Student: The target is a bacterial DUF4160 domain-containing protein, with this sequence: MPTVFRHLGFRFFFYANEGTPREPVHIHVDSAEGEAKFWMQPVIHVAYNDGYSARTLRQLHEIVEANRNRIERAWYDFFGN
The starting minibinder is: DEEEEEEDELFALYMRFQRRVARMSDEETREIVYRFGIAMFFGEDGEEAFESADALRSVLGSEDARLLDRLESLFQRVLRRRRQ

Predicted complex (target, then binder):
Amino acid sequence: MPTVFRHLGFRFFFYANEGTPREPVHIHVDSAEGEAKFWMQPVIHVAYNDGYSARTLRQLHEIVEANRNRIERAWYDFFGN
Amino acid sequence: DEEEEEEDELFALYMRFQRRVARMSDEETREIVYRFGIAMFFGEDGEEAFESADALRSVLGSEDARLLDRLESLFQRVLRRRRQ
């Protein structure tokens, strides 16, 4: 599972087997508190949440927004042709 | 605390709403639902959320519109607390 980056005890990563069939660009976030998934398209939004509070999700959304280009580039580098 | 509990309740209700609407094939409607959630939870003021809700109400069936009404009522309470 390639880690894209870590921040404040959160791990932002992809599952390696998500290229077949290809899902839209997304990022997983796990930590001691929980696990969530954000779709990056058409706008960054929560796909699911297990354990995170609304306050934590707001923080995570801010981090994902701030790192949009890095996440999308990492996705295409890892899953692209 | 009380604010955190209300926001968590609002988020749970929103995810139920998002899941119901995601079964629709209309991409335009789904994007409005996502922007509605972003405005409620991640935005700085509530005006975009109410604009999104108005747009959704024009295309939703009665069952989904009732769920949207519950979301708006709870969001108004959350928003009043934020403005204090």

Tutor: All structures and effects on binding here are a prediction model's presumably reasonable guesses, not measurements.

Student: The first mutant has E4S, M15L and Y34Q. Binder E4 forms a salt bridge with target R55, while M15 rests on target V46 and Y34 on target P42 and H45. What happens?

Tutor: It scores far below the starting design, with no reliable binding pose. Losing a charge pair and an aromatic ring together may be too costly. The start remains the parent sequence.

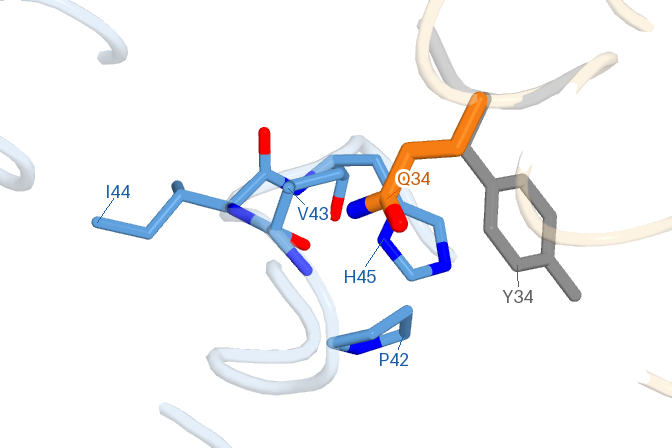
Y34Q overlaid on the parent's pose near target P42, V43 and H45, with the old side chain gray, the new one orange and the target blue. These views use one predicted model apiece and draw its polar contacts as dashes; some don't hold up in repeat predictions, and the text doesn't count them.

Student: What about I38N, where the isoleucine packs against target V43?

Tutor: It underperforms in silico. Asparagine hydrogen-bonds to target H61 and the backbone of target I44, but these bonds probably cannot repay the lost hydrophobic contact and the cost of shedding water.

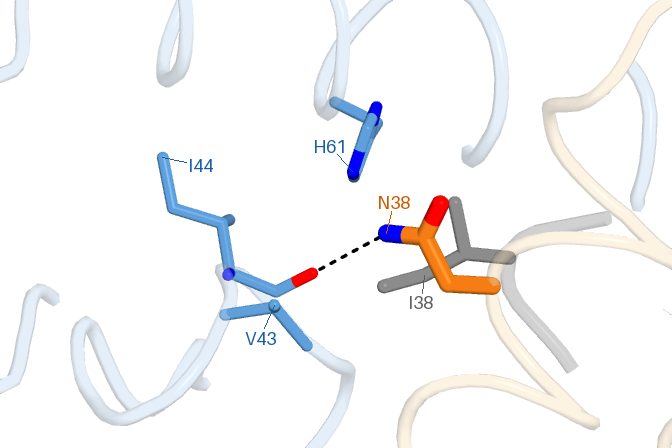
I38N beside target V43, I44 and H61.

Student: How do F11L, E47R and R81L fare? F11 lies against target V46 and L57; the other two make no lasting target contact.

Tutor: They outperform the parent sequence in silico, so all three carry forward. L11 nestles against target A54 and L57, and binder E4 adds packing against target R55. Leucine may fit better, though this mutant alone cannot assign credit.

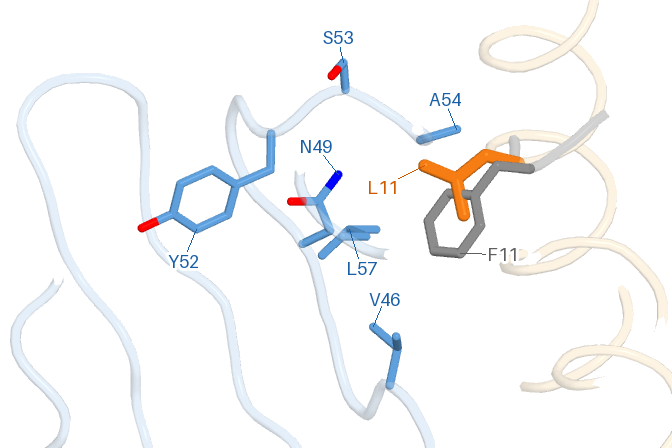
F11L among target V46, A54 and L57.

Student: Now L11W, R19K and F41R. L11 touches target A54 and L57, R19 has no steady partner, and F41 makes a backbone hydrogen bond with target R58.

Tutor: These are expected to reduce affinity sharply, and the pose becomes uncertain. Tryptophan may crowd leucine's site, and the new arginine may repel target R58.

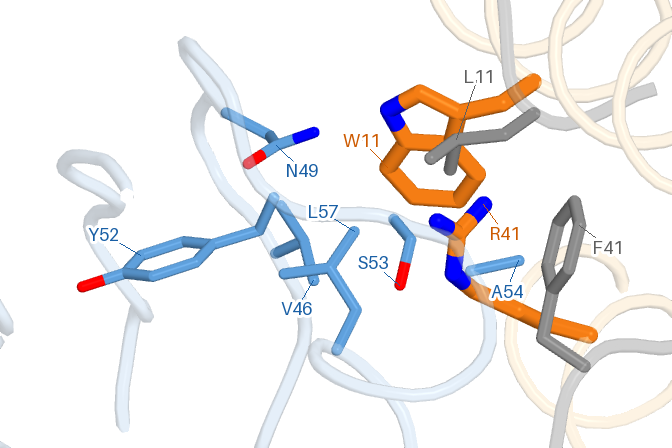
L11W and F41R, with target V46, A54 and L57.

Student: And L11F alone, undoing the leucine that sits on target A54 and L57?

Tutor: It is inferior by the score. The ring touches target V46, N49 and L57, but not A54. With R47 and L81 unchanged, this isolates leucine's advantage, perhaps a snugger fit beside that alanine.

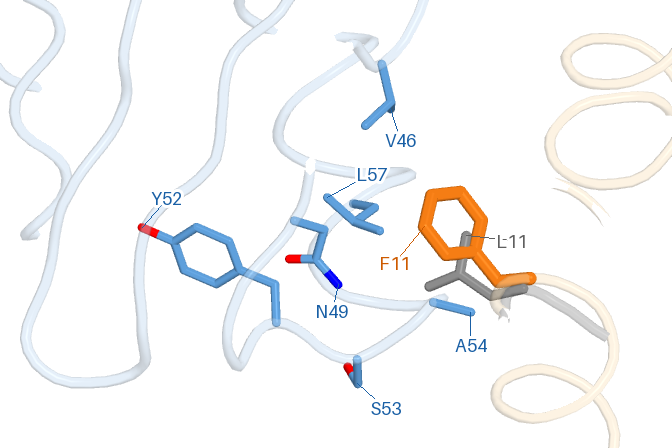
L11F near target V46, N49, A54 and L57.

Student: Take E7A, F41W and F42G. E7 grazes target A54 and R58, F41's backbone bonds to that arginine, and F42 covers target L57, R58 and H61.

Tutor: The mutant underperforms heavily in silico. A7 and W41 only brush the target, and G42 has no stable contact. Glycine offers no side chain and may loosen the second helix.

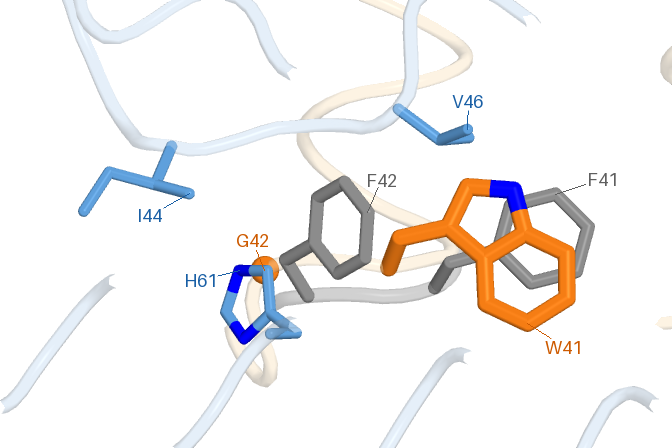
F42G and F41W near target I44, V46 and H61, with the old binder overlaid on the new pose.

Student: What of L11V, M15R and Q18K? L11 meets target A54 and L57, M15 packs against target V46, and Q18 hydrogen-bonds to that valine's backbone.

Tutor: They score far below the parent sequence, without a dependable pose. Valine shortens one hydrophobic contact, and two positive charges probably suit the surface around target V46 poorly.

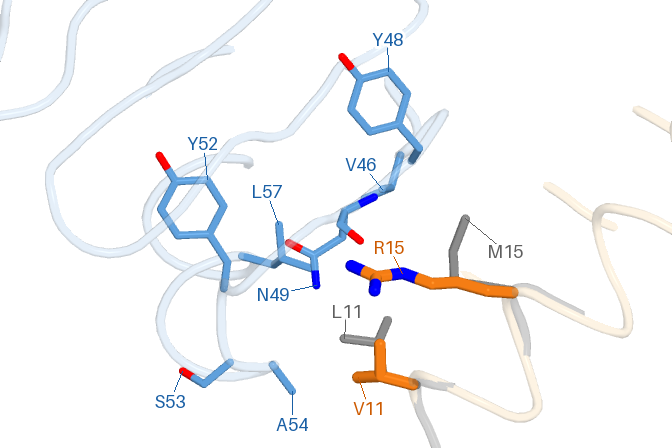
M15R and L11V overlaid on the parent's pose near target V46, A54 and L57.

Student: Next come E7D, Q18I and Y34L. E7 lightly touches target A54 and R58, Q18 bonds to target V46, and Y34 leans on target P42 and H45.

Tutor: They are expected to hurt badly. D7 forms a salt bridge with target R58 and L34 packs against target P42, V43 and H45, but I18 cannot make glutamine's hydrogen bond. That loss, or the missing ring, may outweigh the gains.

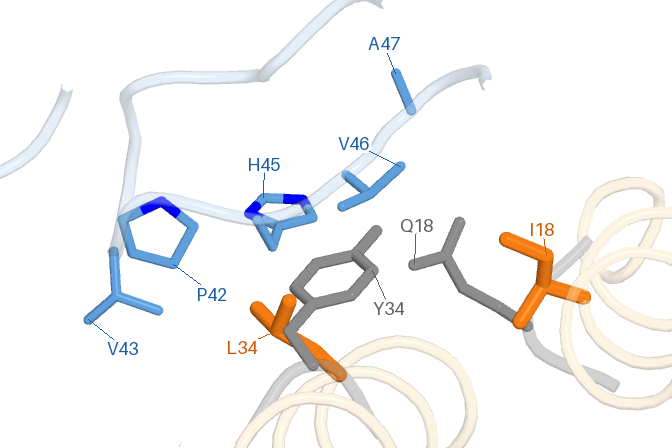
Y34L and Q18I beside target P42, V43, H45 and V46.

Student: Does R35K matter? The arginine only skims target V43.

Tutor: It scores below the parent sequence. Lysine keeps the charge and skims the same valine, so the contacts do not explain the drop.

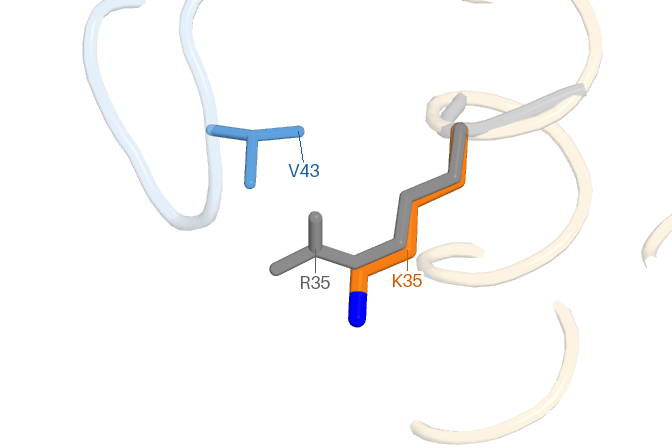
R35K near target V43.

Student: Suppose R35K comes with D8N and Y34Q. D8 touches target S53 and hydrogen-bonds to the backbone of target A54, while Y34 covers target P42 and H45.

Tutor: That mutant is far inferior by the score. N8 keeps its contacts and Q34 bonds to target H45, but K35 loses touch, and neither Q34 nor binder E31 packs on target P42. Uncovering the proline may contribute, as may removing the charge at position 8.

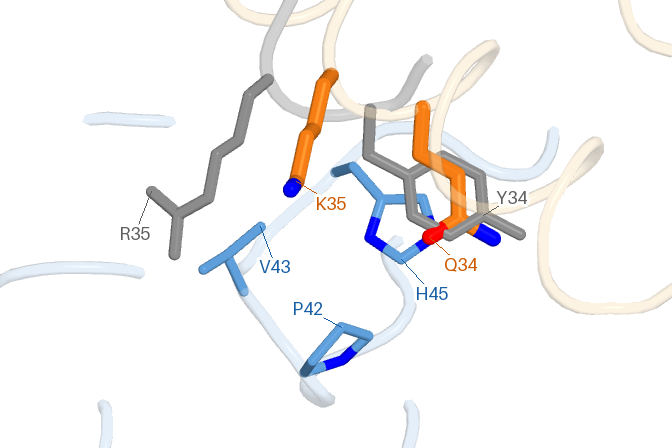
Y34Q and R35K near target P42, V43 and H45.

Student: How about M15Q, E31D and F41L? Their current partners are target V46, P42 and R58, respectively.

Tutor: A large loss of affinity is expected. L41 preserves the backbone bond, but D31 hardly reaches target P42, and Q15 leaves target V46 and merely grazes N49. A polar replacement and a shorter one probably weaken the packing.

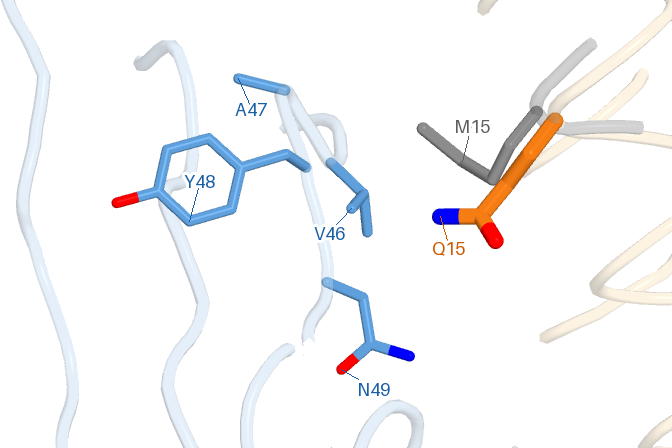
M15Q beside target V46, A47, Y48 and N49.

Student: What if R35Y replaces the arginine that brushes target V43?

Tutor: It underperforms in silico. Tyrosine packs against that valine, but binder Y34 loses target P42 and binder F42 loses target L57. As lysine also scores lower, something specific to arginine may matter here.

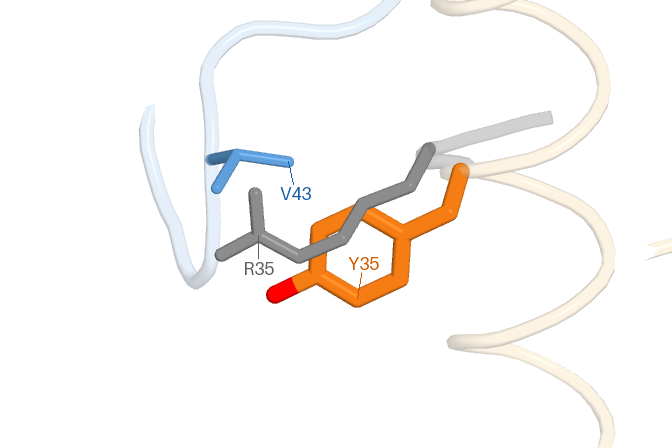
R35Y beside target V43.

Student: Consider E4K, M15L and Q18E. E4 pairs with target R55, and the other two engage target V46.

Tutor: They are expected to hurt severely. K4 and L15 retain only glancing contacts, and E18 has none that persist. Lysine puts like charges together, while glutamate lacks the amide hydrogens that glutamine can donate to a backbone.

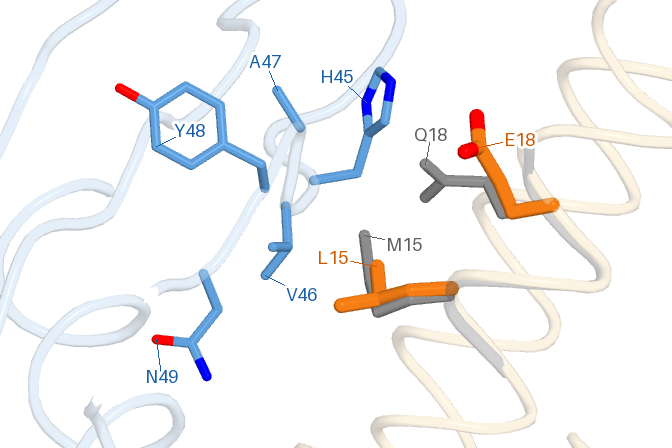
M15L and Q18E near target H45, V46 and N49.

Student: And F42V? The phenylalanine spans target L57, R58 and H61.

Tutor: It is expected to enhance affinity and joins the parent sequence. V42 packs only against target H61, which binder I38 now reaches too. The smaller side chain may let the helix settle closer, despite having fewer partners.

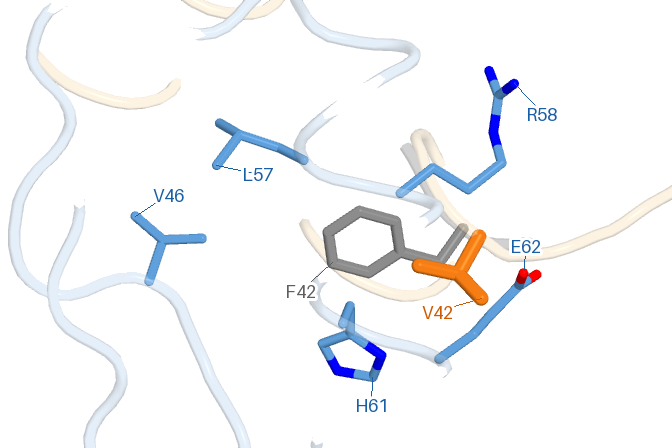
F42V beside target L57, R58 and H61.

Student: What do E4D, R16E and E28A do? Only E4 has a steady target contact, packing and pairing with R55.

Tutor: The mutant scores level with the parent sequence, which stays. D4 keeps the salt bridge and the others remain unengaged, suggesting that charge matters more than length at position 4.

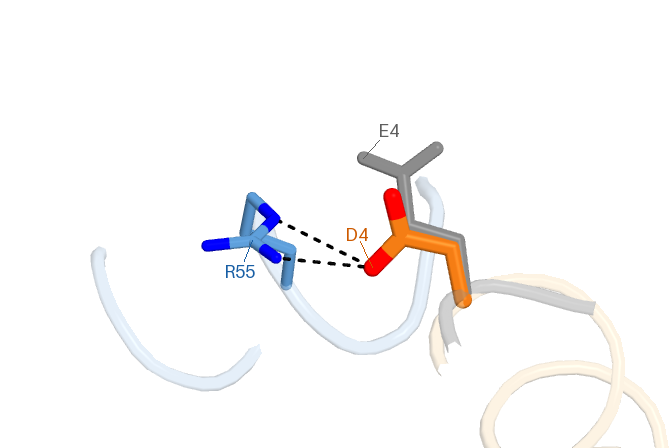
E4D beside target R55.

Student: And E6V, E72V and R83A, at positions with no consistent target contact?

Tutor: Affinity is expected to stay about the same, so they are not kept. The new residues are also unengaged, which likely explains the tolerance, although binder I38 loses target H61.

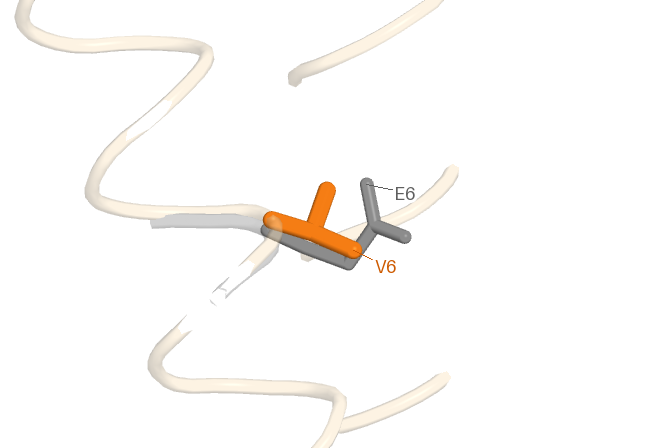
E6V, with no target residue close enough to draw.

Student: How about E4Y, D8Y and F41W? E4 pairs with target R55, D8 meets target S53 and A54, and F41 now touches target A54 as well as R58.

Tutor: They are much inferior by the score, and no trustworthy pose emerges. Two acids give way to bulky rings, probably sacrificing the salt bridge and crowding the start of the target's helix.

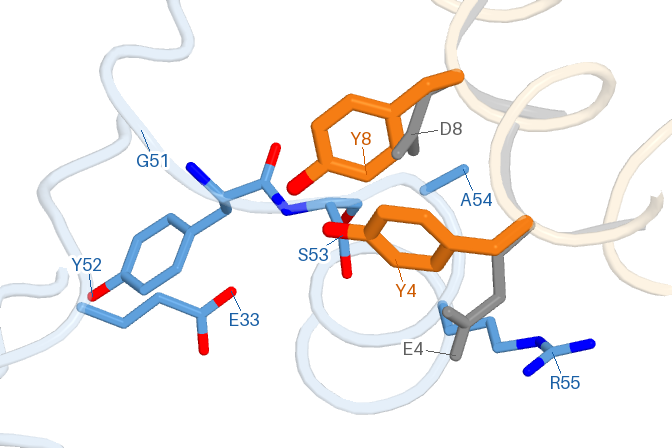
D8Y and E4Y overlaid on the parent's pose near target S53, A54 and R55.

Student: What about Q18M, Y34S and V42D? Q18 bonds to target V46, Y34 rests on target P42 and H45, and V42 on target H61.

Tutor: The mutant greatly underperforms in silico, and its placement is unreliable. Methionine lacks the amide, serine is tiny, and aspartate charges a packing position; any could contribute.

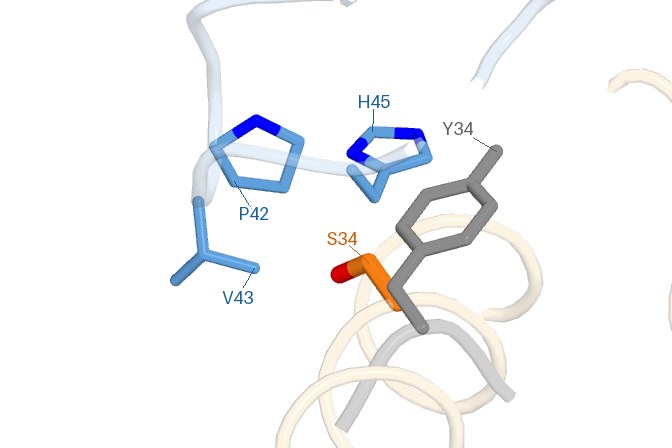
Y34S near target P42, V43 and H45.

Student: And Y34S with E7T and I38V? Besides Y34's contacts with target P42 and H45, E7 now forms a salt bridge with target R58, and I38 touches target V43 and H61.

Tutor: This scores far below the parent sequence. T7 packs against target A54, S34 and V38 only against target H45, and binder F41 loses its contacts. The shorter side chains seem unable to cover the same surface.

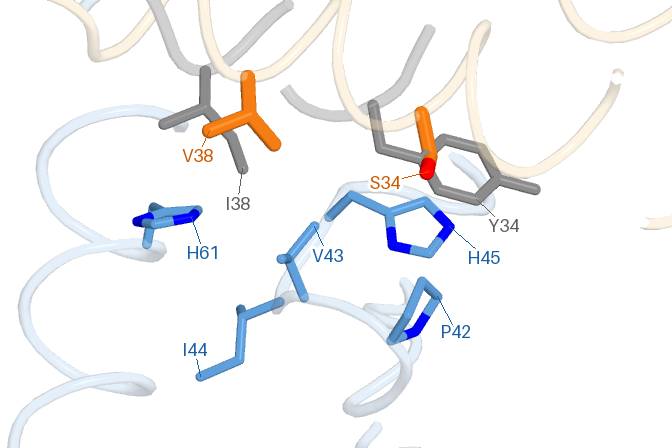
I38V and Y34S near target P42, V43, H45 and H61.

Student: Which design is best overall?

Tutor: The one with F11L, F42V, E47R and R81L. It scores far above the start, with a confidently predicted interface: DEEEEEEDELLALYMRFQRRVARMSDEETREIVYRFGIAMFVGEDGREAFESADALRSVLGSEDARLLDRLESLFQRVLRLRRQ

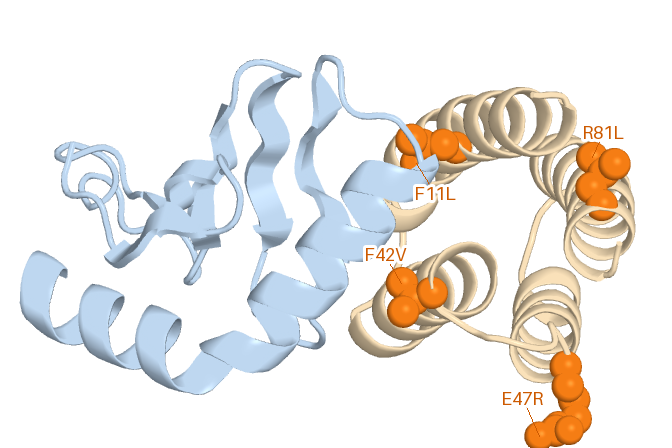
The final complex, with the target pale blue, the binder pale orange and the changed side chains as orange spheres.

Student: So what does this target want from a binder?

Tutor: The predictions favor moderately sized hydrophobic side chains: L11 against target A54 and L57, I38 against target V43 and H61, and V42 against target H61. Leucine at 11 and valine at 42 each outscore phenylalanine. Arginine is preferred at 35, for unclear reasons.

With less certainty, since they change only in groups, the predictions favor keeping M15 and Q18 at target V46, E31 and Y34 at target P42, and F41 at target A54 and R58. They also favor acids at 4 and 7, facing target R55 and R58, and D8 at the backbone of target A54.

They argue against bulky rings at 11, and against polar or charged replacements at hydrophobic contacts, even when these add hydrogen bonds.